Substitutions in a nanobody designed against a bacterial ACT domain-containing protein

The target was a bacterial ACT domain-containing protein: MATRKEFSVTMENRPGTLAQMCAELAERNVNVVALMSIEHGGKSLVRMLVDKPAPAVKALDALGYQYSQGEVLTTAVANRPGTLGKVVKVLGEAGVNINYAYLGAEGEGQRHLLLVLSVSDTERGKTLVK

The starting nanobody, numbered sequentially like the target, was: EVQLVESGGGLVQPGGSLTLSCAASGFSISFRILAWYRQAPGKKRELVAGIDFNGSTYYMDSVKGRFTISRDNAKNSVYLQMNSLRAEDTAVYYCARVAQTDEDGFYKPYSWGQGTLVTVSS

Co-folded model of the target and the binder:
Amino acid sequence: MATRKEFSVTMENRPGTLAQMCAELAERNVNVVALMSIEHGGKSLVRMLVDKPAPAVKALDALGYQYSQGEVLTTAVANRPGTLGKVVKVLGEAGVNINYAYLGAEGEGQRHLLLVLSVSDTERGKTLVK
Amino acid sequence: EVQLVESGGGLVQPGGSLTLSCAASGFSISFRILAWYRQAPGKKRELVAGIDFNGSTYYMDSVKGRFTISRDNAKNSVYLQMNSLRAEDTAVYYCARVAQTDEDGFYKPYSWGQGTLVTVSS
């Protein structure tokens, strides 16, 4: 698995706020590679990976959103039954806890997905799936 | 290039009307909150009116009932209809893109047009 930078963004949990963020990212030619959005503490928590972090920072700063960057594990999984399960099983057998997971785009076509993982031990998780 | 261009300012008598226009280019207003601000000589720039994605509006108290903000996404434009104008409405009016910070709905402007002058005088 490779480590990648993840944005965690807090915004109002109301219609149109995610669309506004996406429009500002698109204006700056930032592609969202993977994203999840969930209600948390009365607000929306958005986690995302982007192709161009520097202009993404400019978009988030312009909007005045509270955000942070952290590390997550990523790996490509074949887009077939059982492939995701094999990866997460390896982590479970090694005692590495998964805090959250989501999927994004990987490569051309529909053959692979990008698995995004927040884990309890990033360095150990990084070595367990090649 | 991202631009907001205001037009429609001018000289008008008290009690008169003007319509301000704000034409956007380089981005779509469909997913943006737009607002009008104004700045009188020697004063701070103040929020006048705002309009969100769904057409919901905000007005400062002194213009409520006299001013109407509207948007036309197909023309990529925002308007401010100003009726019953008063001398204290004299200012440079600015169109802005704003973010809504969650603190009681306060707007944070992050881009501005160049402004259009409105003068209300006998």

All structures and binding outcomes described here were computed, and no experimental measurement supports them.

The first design combined four binder substitutions: G to L at position 55 and Y to D at position 58 in CDR2, and D to S at position 102 and K to Y at position 108 in CDR3. In the prediction, the set seemed to hurt binding. G55 and Y58 had made no stable contact with the target. Binder D102 had formed a salt bridge with target K43 while lying near the like-charged E12, and binder K108 had hydrogen bonded to the target backbone at A62 and rested against G64. The variant could not be placed reliably on the target, and no single substitution could be blamed. The starting nanobody remained the running best.

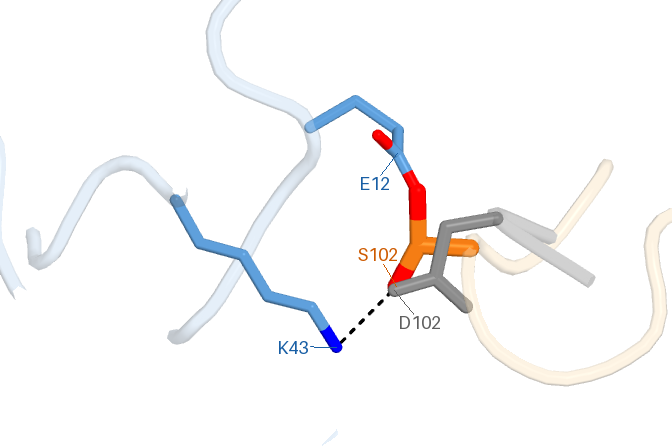
D to S at binder position 102 beside target E12 and K43, with the old side chain in gray, the new one in orange and target residues in blue. These views use one predicted model apiece and draw its polar contacts as dashes; some don't hold up in repeat predictions, and the text doesn't count them.

The second design changed F to Y at position 31 and R to I at position 32 in CDR1, along with R to Y at position 97 and D to G at position 102 in CDR3. Computed against the target, it placed below the running best and was dropped. Binder F31 had lain against target A19, while binder R32 and R97 had each formed salt bridges with the target's helical glutamates E24 and E27. No dependable binding mode emerged for the variant. Removing both positive charges from this acidic patch was a plausible cause, although the four substitutions were not separated here.

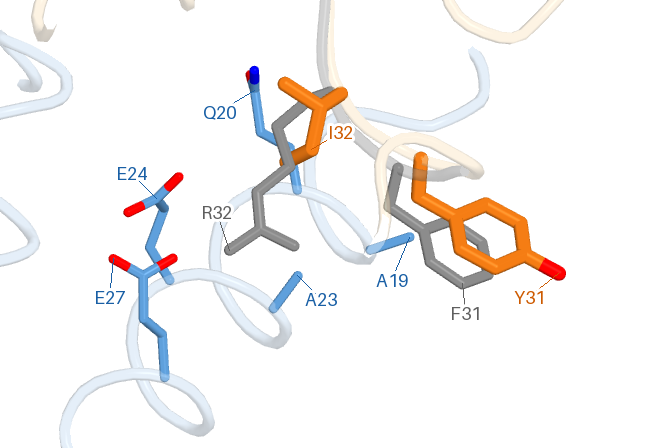
F to Y at position 31 and R to I at position 32, overlaid on the earlier design's pose, with target A19, Q20, A23, E24 and E27.

Substituting Q to R at position 100, in CDR3, enhanced predicted affinity for the target. The glutamine had touched and hydrogen bonded to target R14. The arginine still lay against R14, despite their like charges, and formed a salt bridge with target E12. Elsewhere, binder D52 gained a salt bridge with R14, and binder D102 no longer sat against E12. Better overall charge pairing may have outweighed the repulsion between the arginines. This design became the running best.

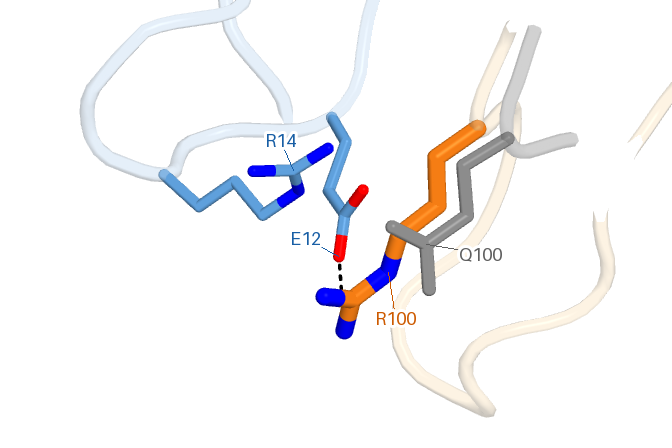
Q to R at position 100, with target E12 and R14.

With R to A at position 100, the nanobody was predicted to be a poorer binder than the running best. Alanine only grazed target R14 and Q20 and could not pair with E12. The salt bridge from binder D52 to target R14 disappeared, as did the contact of binder V2 with target E27. Binder D102 paired with target K43 and made a backbone hydrogen bond to E12, but again brought its negative charge close to that glutamate. A methyl group apparently offered too little in place of the arginine's contacts, and R100 was kept.

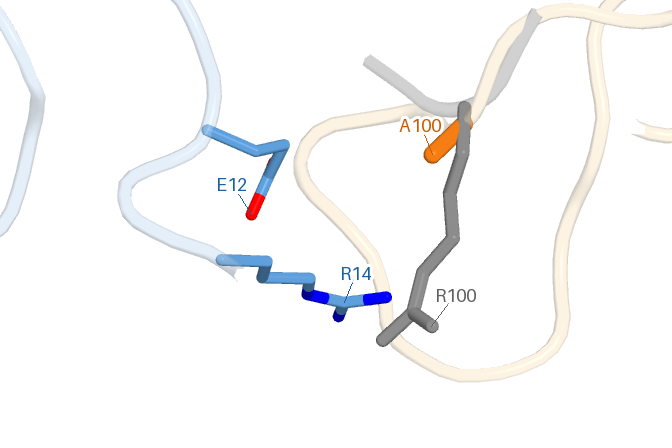
R to A at position 100, with target E12 and R14.

Modelling suggested that R to I at position 32, made alone, severely hindered recognition of the target. This CDR1 arginine had bridged target E24 and E27, lain against A23 and hydrogen bonded to the A23 backbone. With isoleucine, no convincing complex was obtained. A short, branched hydrocarbon supplies neither charge nor hydrogen bond donors, so the loss of those polar contacts was the likely cause. R32 was retained.

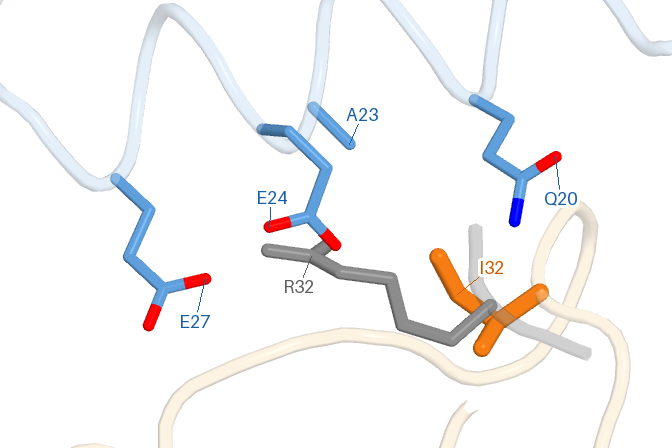
R to I at position 32, with target Q20, A23, E24 and E27.

Changing E to P at position 103, in CDR3, seemed not to matter for predicted binding. The glutamate had held no lasting contact, and the proline merely brushed target E12. The position appeared peripheral enough to accept both the loss of a charge and a stiffer backbone. The substitution was not carried forward.

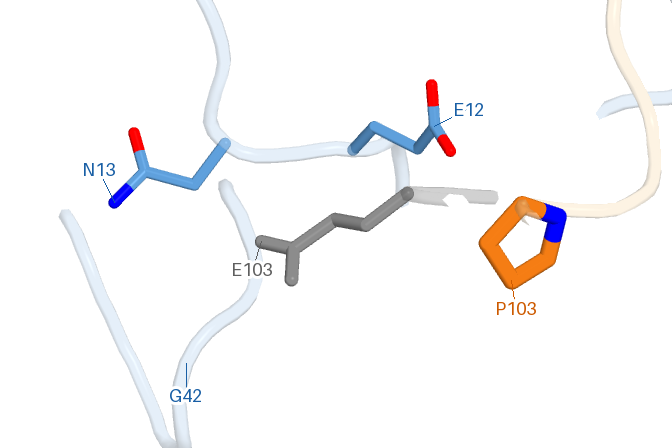
E to P at position 103, with target E12, N13 and G42.

Evaluation of Y to R at position 110, at the end of CDR3, placed its predicted binding far below that of the running best. The tyrosine had hydrogen bonded to target E24 and set its ring against E24, A62 and L63. The arginine variant had no trustworthy position on the target. Although a positive charge might seem suited to E24, a flexible, charged chain probably could not replace a flat ring on the nonpolar surface of A62 and L63. Y110 stayed.

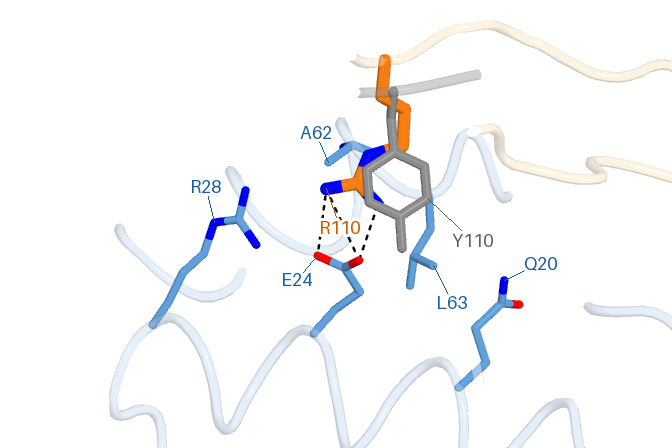
Y to R at position 110, with target Q20, E24, R28, A62 and L63.

The A to G substitution at position 99, in CDR3, raised the computed affinity. The alanine had rested on target L63, whereas glycine only skimmed A62 and L63. Binder F31 gained contact with target G16, and binder F53 with target R14 and T17. In exchange, binder V98 lost its backbone hydrogen bond to target Q20, and binder R100 and Y110 lost their packing against target R14 and L63, respectively. Removing the methyl group, or freeing the backbone, may have let the nanobody settle differently across the site. This design became the running best.

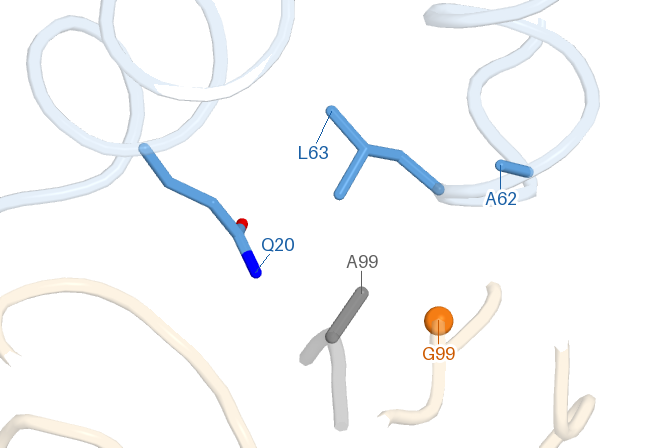
A to G at position 99, with target Q20, A62 and L63.

Carrying G to Y at position 99, the next design was expected to be a far poorer binder than the running best. Where glycine had made only glancing contact with target A62 and L63, tyrosine left the arrangement of the complex uncertain. Together with the preference for glycine over alanine, this suggested that there was little room for a side chain here. G99 was kept.

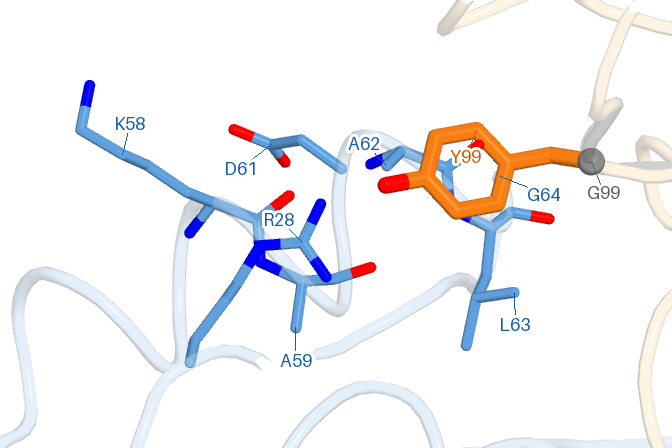
G to Y at position 99, overlaid on the earlier design's pose, with target residues including D61, A62, L63 and G64.

Another design combined F to Y at position 31, R to N at position 100, E to R at position 103 and Y to F at position 110. Modelling suggested that the set had little effect on recognition. Binder Y31 kept the contact with target A19 but not those with G16 and Q20. Binder N100 gave up the salt bridge to target E12 and kept a backbone-to-backbone hydrogen bond with L63 that R100 made in the running best. It also hydrogen bonded to target Q20 and the L63 backbone and lay against Y65. Binder R103 made no stable contact, where the glutamate had grazed target K43. Binder F110 stayed on target A62 but lost E24. Elsewhere, binder R97 approached the like-charged target R28, and binder V2 left target E27. The ring at position 110 may have mattered more than its hydroxyl, although gains and losses could have cancelled. The running best was unchanged.

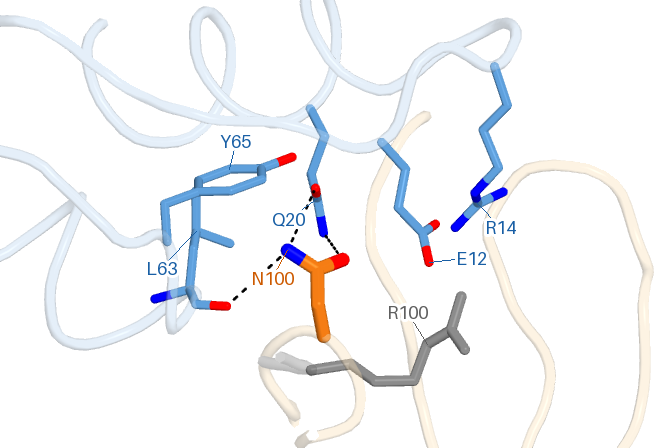
R to N at position 100, with target E12, R14, Q20, L63 and Y65.

On its own, F to Y at position 31 seemed to make little difference to computed binding. The phenylalanine had touched target G16, A19 and Q20, and the tyrosine touched only A19. Either ring apparently served against this small helical residue, and the design was not adopted.

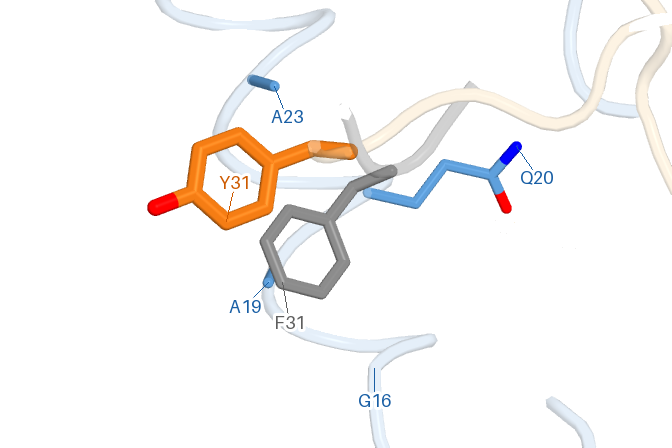
F to Y at position 31, with target G16, A19, Q20 and A23.

The prediction for R to V at position 100 placed it level with the running best. Valine lost the salt bridge with target E12 but also removed the like-charge approach to R14. It preserved the backbone hydrogen bond with target L63 and settled against G64 and Y65. With G99 present, a positive charge here thus appeared dispensable, perhaps because packing made up for it. R100 remained in the running best.

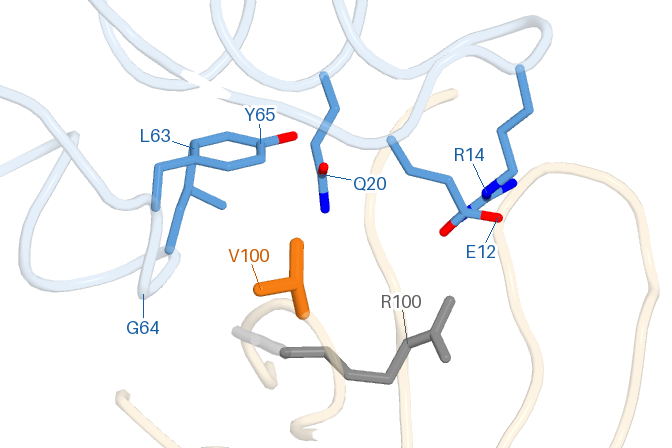
R to V at position 100, with target E12, R14, Q20, L63, G64 and Y65.

A further design joined F to Y at position 31 in CDR1 and S to N at position 56 in CDR2 with T to I at position 101 and D to S at position 102 in CDR3. Together, the substitutions enhanced predicted affinity. Binder Y31 again touched only target A19. N56, I101 and S102 made no stable contact, and of their predecessors only T101 had brushed the target, at G64. Nearby, however, binder G99 gained a backbone hydrogen bond to target Q20. Binder R100 left target E12, R14 and L63 to hydrogen bond with the backbone of G64 and lie against Y65. The benefit may have come indirectly from a shift in CDR3, but it could not be assigned to one substitution, and Y31 alone had been neutral. All four were carried into the new running best.

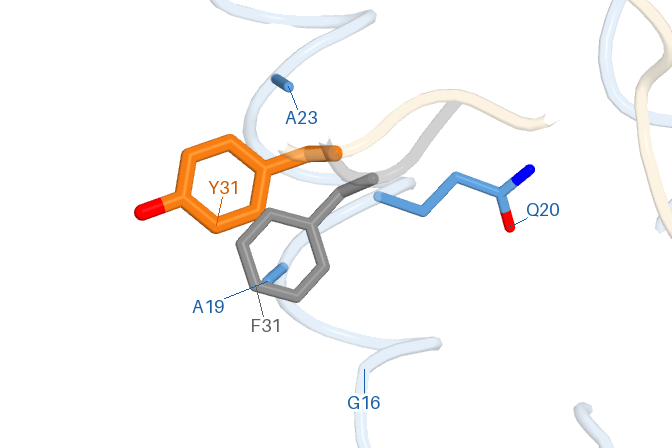
F to Y at position 31 in the combined design, with target G16, A19, Q20 and A23.

With Y to I at position 107, in CDR3, the binder was predicted to be on par with the running best. The tyrosine had rested on target L63 and G64, whereas isoleucine found no lasting contact. Binder K108 gained a hydrogen bond to the backbone of target D61, which may have offset the loss. Y107 was retained.

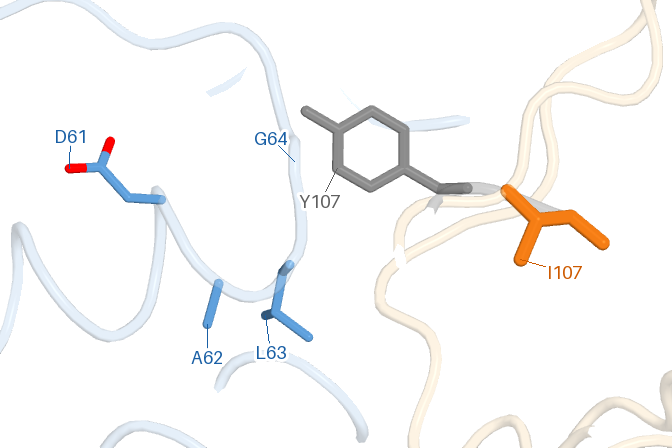
Y to I at position 107, with target D61, A62, L63 and G64.

Modelling suggested that D to S at position 104, also in CDR3, did not appreciably affect recognition. Neither residue held a contact with the target. Binder Y107 lost its packing against target L63 and G64, a further sign that this contact contributed little. The substitution was not kept.

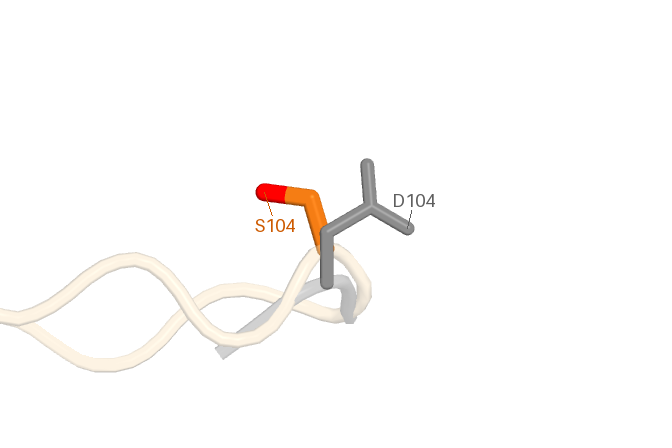
D to S at position 104, with no target residue near enough to be drawn.

The best design overall carried F to Y at position 31, S to N at position 56, A to G at position 99, Q to R at position 100, T to I at position 101 and D to S at position 102. It was predicted to bind far better than the starting nanobody, and its interface was modelled with moderate confidence.

Its sequence was: EVQLVESGGGLVQPGGSLTLSCAASGFSISYRILAWYRQAPGKKRELVAGIDFNGNTYYMDSVKGRFTISRDNAKNSVYLQMNSLRAEDTAVYYCARVGRISEDGFYKPYSWGQGTLVTVSS

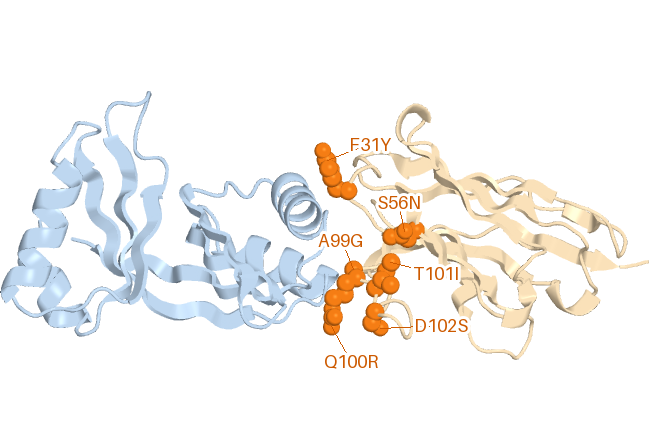
The final complex, with the target in pale blue, the binder in pale orange and side chains that differ from the start as orange spheres.

The predictions favored a binder that met target E24 and E27 with arginines at positions 32 and 97, although only R32 was tested alone. They also favored an aromatic ring at binder position 110 against target A62, and glycine at position 99. Position 31 accepted F or Y against target A19. At position 100, arginine was preferred to glutamine or alanine, while valine matched it once G99 was present. Binder D52 paired with target R14, and binder F53 covered target G16, T17 and Q20, but neither was varied. Positions 103, 104 and 107 tolerated the substitutions tried. The changes that the predictions most clearly disfavored were a hydrophobic replacement for binder R32, a bulky side chain at position 99 and a charged chain in place of the ring at position 110.